The target is the archaeal large ribosomal subunit protein eL14: MMAMEIGRVCTKLLGREADKNCVIVDIVNKNFVVVSGPKEITGVKRRRCNIKHLEPWDVKVNVEKGASDETLKQAIQKAKVEGYS

The starting binder is a nanobody, numbered sequentially along its chain: QVQLVESGGGLVQAGGSLRLSCAASRRASSLNIMAWFRQAPGKEREFVAKIKRVGGSTTYGDSVKGRFTISRDNAEYLVYLQMDSLKPEDTAVYYCAARHSQSSSVSESSYRYWGQGTQVTVSS

Predicted complex (target, then binder):
Amino acid sequence: MMAMEIGRVCTKLLGREADKNCVIVDIVNKNFVVVSGPKEITGVKRRRCNIKHLEPWDVKVNVEKGASDETLKQAIQKAKVEGYS
Amino acid sequence: QVQLVESGGGLVQAGGSLRLSCAASRRASSLNIMAWFRQAPGKEREFVAKIKRVGGSTTYGDSVKGRFTISRDNAEYLVYLQMDSLKPEDTAVYYCAARHSQSSSVSESSYRYWGQGTQVTVSS
Repeated sequence: MMAMEIGRVCTKLLGREADKNCVIVDIVNKNFVVVSGPKEITGVKRRRCNIKHLEPWDVKVNVEKGASDETLKQAIQKAKVEGYS
Repeated sequence: QVQLVESGGGLVQAGGSLRLSCAASRRASSLNIMAWFRQAPGKEREFVAKIKRVGGSTTYGDSVKGRFTISRDNAEYLVYLQMDSLKPEDTAVYYCAARHSQSSSVSESSYRYWGQGTQVTVSS
């Protein structure tokens, strides 16, 4: 089972950003997280997202809560996440 | 949103060949894994083959290794199943499936999108 946790790579399933990839960067509560592509990599803006609208990958990126988009970009590149962008 | 449409099924004699196609209804570049499953009457749905978008790595079910070949057209978001040396036991409805995430899983429960299926009938 792939936990919805900080660093989890996901694909958005609904909305204007559907089919775009992102990483969980914060936990709001049991139903909501904050995700970012970041925008310059995948087009996904940093925003709150319902976990039911995400498909989790079995890959995590090593980032801490509150990581900037620049830090997230570097972490994604370092992890060499296949098929991310 | 993402819809998969199979084509190419039909009736063929044992020993023959058939090529199935699956098209995504939109250019869904985030579909990192595409696969084929099949279901014969009275049996559970069975994994046939999968292919990764990046690198093109393939995996086959034991019952079809050496006879079936999965491929994909990376520019057109199409996936194919070339079926050679067909046997009556290959008679089934063949389903195209896809998912966004990279995984080694061959379980049908790991796939998010499914086509309606196309019938393949192999006569003796």

All structures and binding effects here are model predictions, and experiments might show something different.

V54S, in the binder's CDR2, is predicted to make a worse binder. Valine rests against target E82, whereas with serine the binder cannot be placed reliably on the target. The smaller, polar side chain may give up useful nonpolar contact, but there is no dependable structure to confirm this. The starting design remains the parent, the design on which the next change is made.

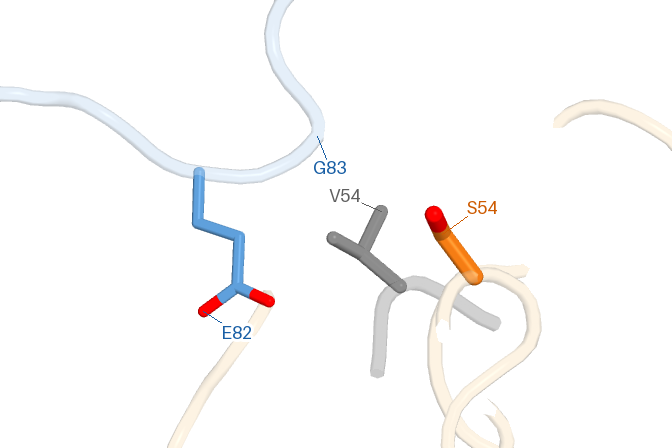
V54S near target E82 and G83, with the old side chain in gray, the new one in orange and target residues in blue. Here and below, any dashes link polar atoms that lie close in one sampled model; the description keeps to bonds found in a majority of the models.

For Q102P, in CDR3, the predicted consequence is that binding improves greatly. Glutamine only grazes target W57, D58, E82 and G83, while proline settles against W57 and E82. Its ring suits an aromatic neighbor and restricts the backbone, which may hold the loop in a favorable shape. Binder S101 gains a hydrogen bond to target D58, although binder V54 loses its contact with E82 and the backbones of binder H100 and S101 let go of target E55. This variant becomes the parent.

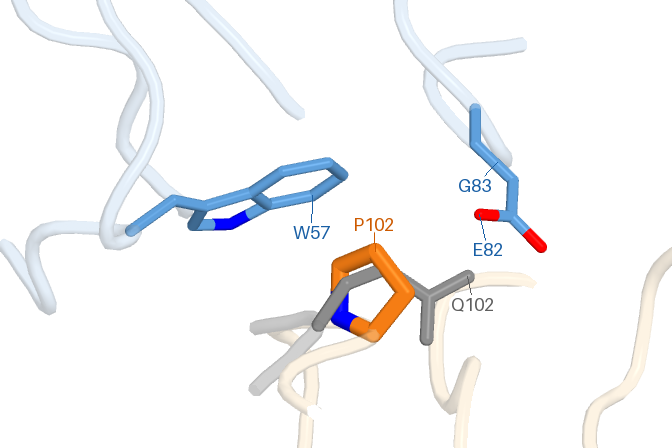
Q102P beside target W57, E82 and G83.

The N32P variant, changed in CDR1, is expected to associate with the target far less readily than the parent. Asparagine lies against target G83 and hydrogen-bonds to its backbone; with proline, no trustworthy arrangement of the complex emerges. Proline cannot donate a hydrogen bond and may also distort the loop, so either effect could contribute.

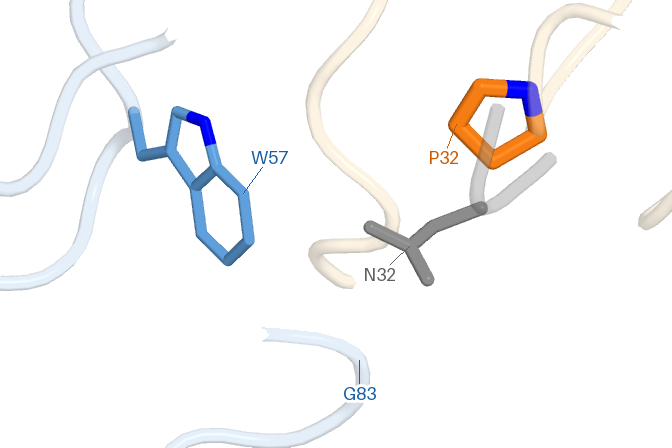
N32P with target W57 and G83.

The complex with the R112S variant, changed in CDR3, is modeled as much weaker than the parent's. Arginine lies along target L13 and E55 and forms a salt bridge with that glutamate. Serine manages a hydrogen bond to E55, but probably lacks the reach and charge this site favors. Binder R53 also loses its bond to the backbone of target G83, and new hydrogen bonds to target E55 and D19 do not compensate.

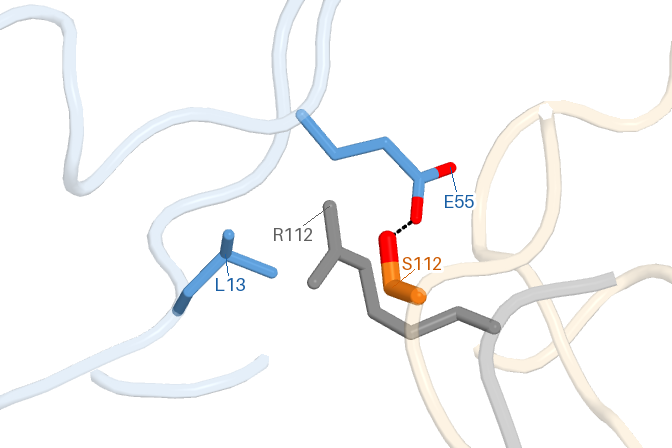
R112S next to target L13 and E55.

Consider N32K, which is predicted to hurt binding badly. Lysine leans on target W57 in place of asparagine's hold on G83, and the binder shifts. Binder R27 gains a salt bridge to target D19, but binder S30, R53 and S101 lose their hydrogen bonds to target D19, G83 and D58, respectively. Together with the proline result, this suggests that a short amide fits the target backbone here particularly well.

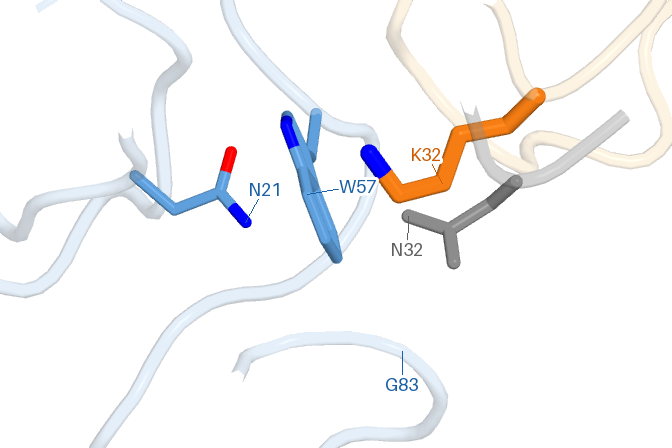
N32K among target N21, W57 and G83.

Carrying K52R in CDR2, the binder is about level with the parent in predicted binding. Lysine and arginine each form a salt bridge with target E82, so either positive side chain seems to serve. Binder V54 regains its contact with E82 without a clear benefit, and the parent keeps lysine.

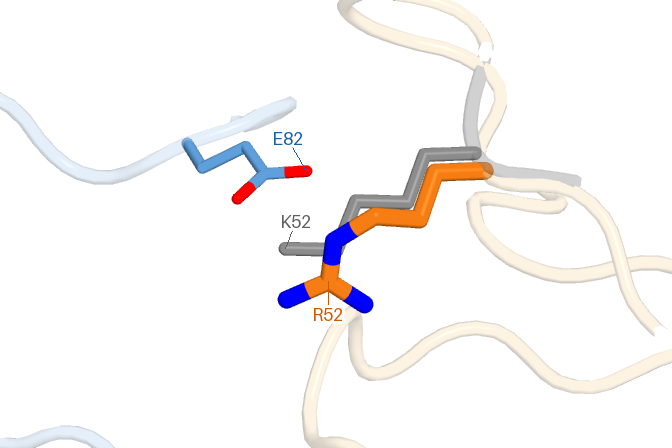
K52R beside target E82.

P102I is predicted to make a far worse binder. Isoleucine only skims target W57, D58 and E82, losing proline's close fit, and binder S101 no longer bonds to D58. A salt bridge to target D19 and backbone bonds to target E55 appear, but do not offset the loss. Nonpolar character alone is apparently not enough at this position.

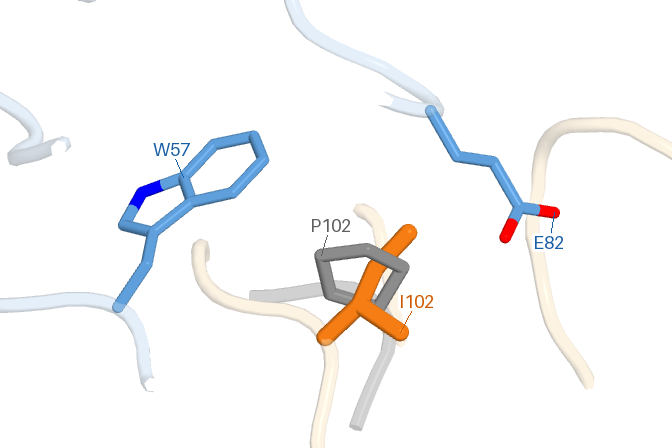
P102I with target W57 and E82.

For R112Y, the computed consequence is that binding worsens sharply. Tyrosine still lies against target E55, but the salt bridge and the contact with target L13 are gone, as is the bond from binder R53 to target G83. A bulky, neutral ring seems a poor substitute for a flexible chain with a charged tip.

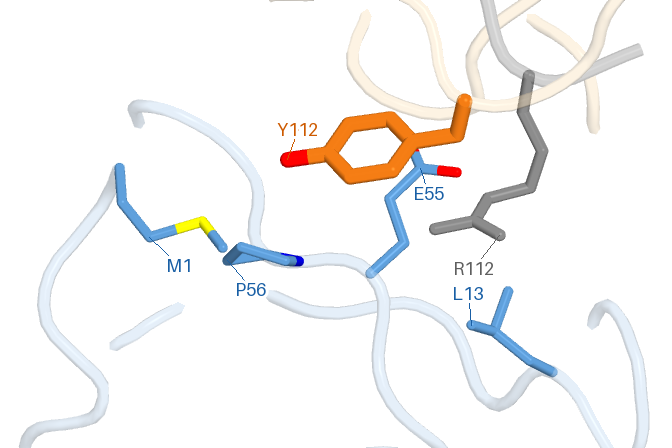
R112Y among target M1, L13, E55 and P56.

The P102Y variant is expected to associate far less readily than the parent. Tyrosine contacts target E82 and G83 but gives up W57, and the bond from binder S101 to target D58 disappears again. Glutamine, isoleucine and tyrosine all lack proline's close contact with W57, suggesting that this fit, the constrained backbone or both explain its advantage.

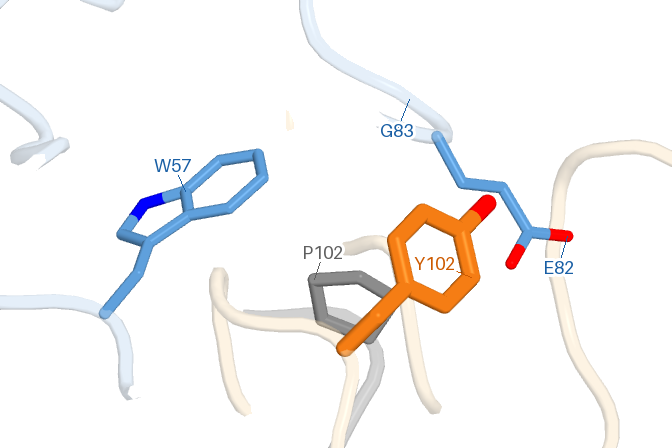
P102Y near target W57, E82 and G83.

The complex with the R53E variant, changed in CDR2, is modeled as weaker than the parent's. Arginine hydrogen-bonds to the backbone of target G83, whereas glutamate finds no lasting partner. Binder S101 also loses target D58, and binder P102 loses target E82, though other contacts return. Glutamate cannot donate a hydrogen bond as arginine does, and its charge may be unwelcome near this acidic surface.

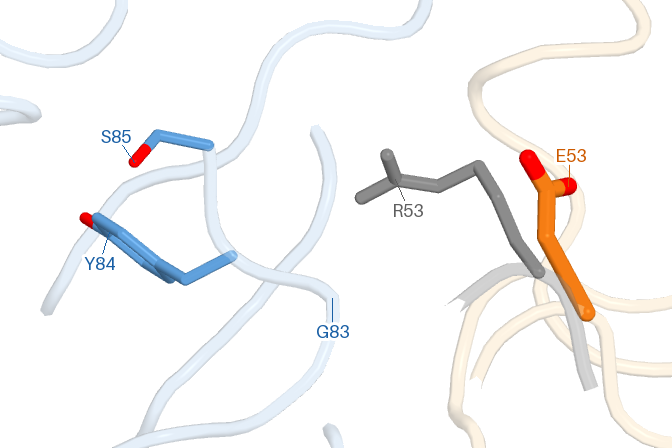
R53E alongside target G83, Y84 and S85.

Consider Y113W in CDR3, which is predicted to hurt binding. Both aromatic side chains only brush target L13, and the one difference elsewhere is an added bond from the backbone of binder H100 to target E55. The contacts do not explain this decline.

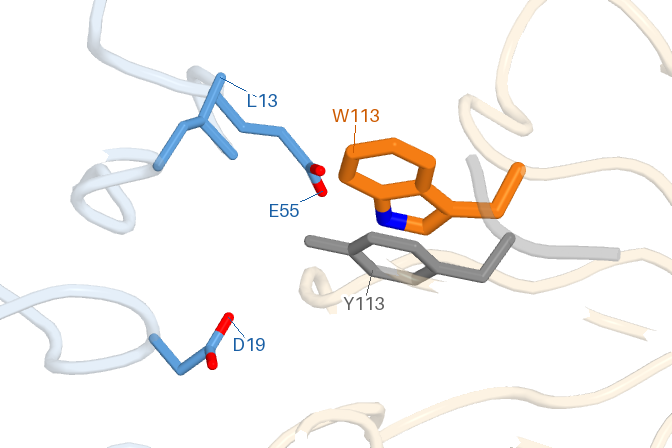
Y113W with target L13, D19 and E55.

Carrying R112M, the binder falls below the parent in predicted binding. Methionine preserves the close contact with target L13 and E55, so the salt bridge is the only interaction lost. The penalty is smaller than with serine or tyrosine, which suggests that arginine contributes both through its charge and through its long chain reaching L13.

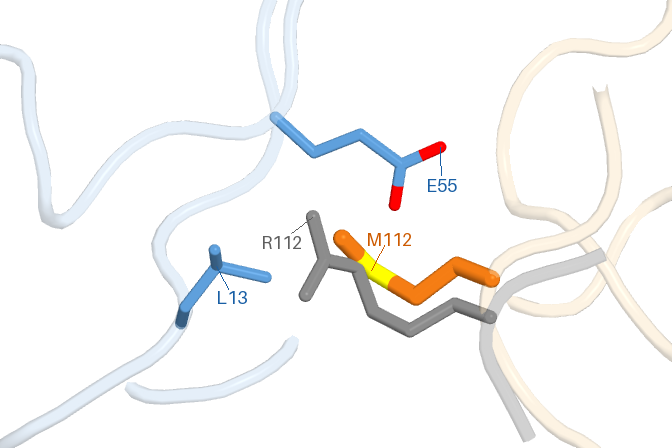
R112M beside target L13 and E55.

Y113E is predicted to make a much worse binder. In place of tyrosine's glancing contact with target L13, glutamate puts a negative charge close to target E55. Repulsion is the likely cause, despite restored contacts from binder V54 and H100. A position that makes little contact can still be sensitive to the charges around it.

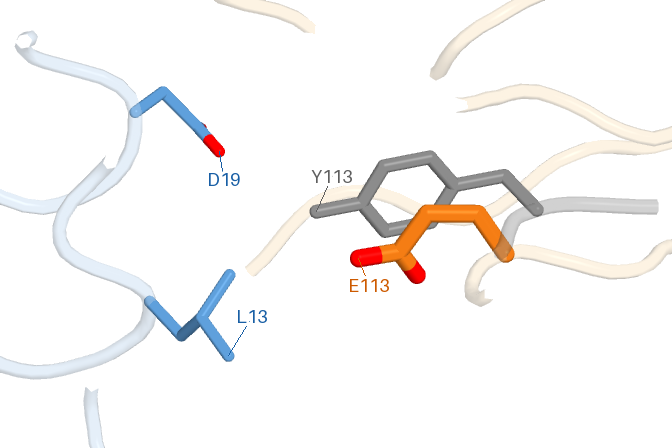
Y113E near target L13 and D19.

For S101G, in CDR3, the predicted consequence is that binding improves. Serine's contact with target W57 and hydrogen bond to D58 give way to a bond from the glycine backbone to target E55. Binder R99 now lies against E55 and forms a salt bridge with it, while binder R27 pairs with target D19. Binder S30 and R53 lose their bonds to the target backbone, and binder P102 leaves target E82. Glycine's conformational freedom may let the loop settle so that the new charge pairs outweigh these losses. This variant, which retains Q102P, becomes the parent.

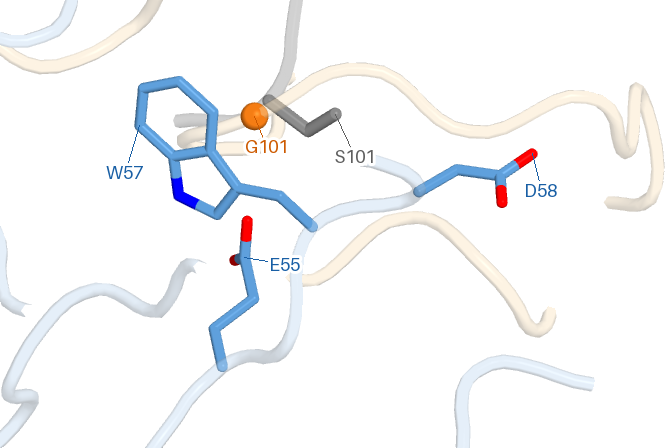
S101G with target E55, W57 and D58.

The Y113Q variant is expected to associate less readily than this parent. Tyrosine lightly touches target L13 and D19, and glutamine brushes only L13. Binder R112 trades its salt bridge with target E55 for a bond to the backbone of target L54, and binder N32 loses its bond to target G83. Since tryptophan and glutamate also fall short, tyrosine may act indirectly by supporting the shape of the loop.

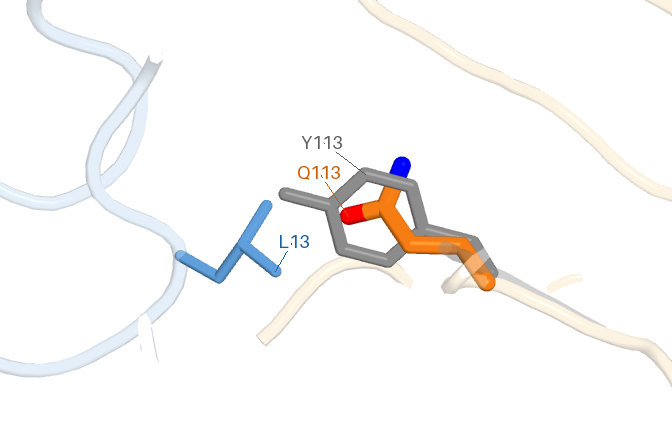
Y113Q near target L13, with the old binder laid onto the new pose.

The complex with the S104T variant, changed in CDR3, is modeled as weaker than the parent's. Serine hydrogen-bonds to target D58 through both its backbone and its side chain, while threonine keeps only the backbone bond. The salt bridge from binder R27 to target D19 also disappears. Threonine has a hydroxyl too, but its extra methyl group may stop it from turning toward D58.

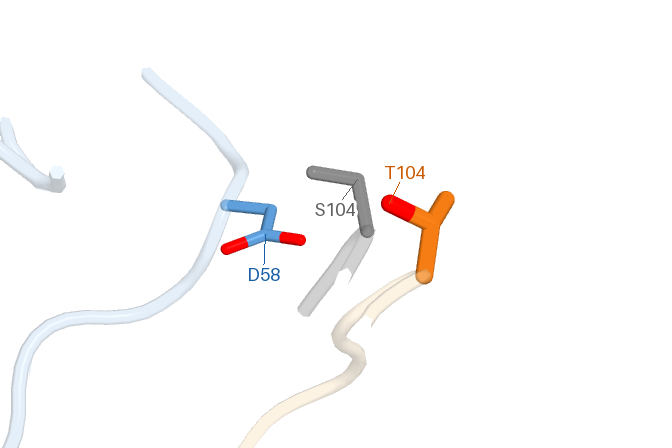
S104T beside target D58.

The best design overall carries S101G+Q102P and is predicted to bind far better than the start, with a confidently modeled interface: QVQLVESGGGLVQAGGSLRLSCAASRRASSLNIMAWFRQAPGKEREFVAKIKRVGGSTTYGDSVKGRFTISRDNAEYLVYLQMDSLKPEDTAVYYCAARHGPSSSVSESSYRYWGQGTQVTVSS

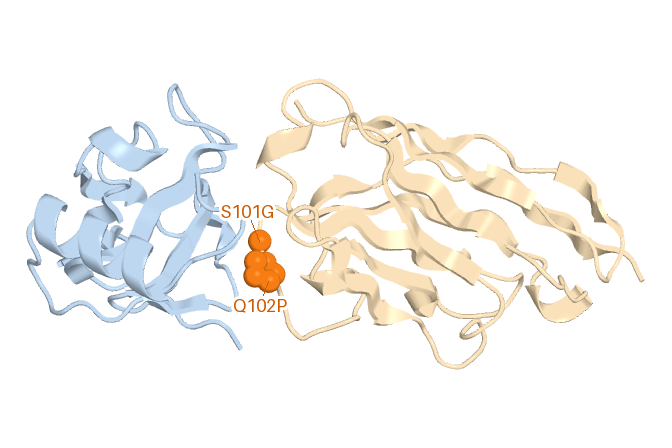
The whole final complex, with the target in pale blue, the binder in pale orange and the S101G+Q102P changes as orange spheres.

The predictions favor a binder whose CDR3 follows the target from E55 to V59. That means glycine at binder position 101 to bond through its backbone to target E55, proline at 102 to fit against target W57 and V59, and serine at 104 to hydrogen-bond to target D58. Position 112 does best with arginine, which both reaches target L13 and pairs with E55. Binder R27 and R99 add salt bridges to target D19 and E55, respectively, and binder H100 lies against target T11, D19 and E55, although no variant tests these positions.

Around target E82 and G83, the predictions favor the short amide of binder N32, the positive R53 and the nonpolar V54, with either lysine or arginine at 52. They also favor keeping tyrosine at binder position 113 despite its light contact. They disfavor acidic side chains at 53 and 113, neutral ones at 112, proline or lysine at 32, a branched hydroxyl side chain at 104, and larger side chains in place of the compact proline at 102.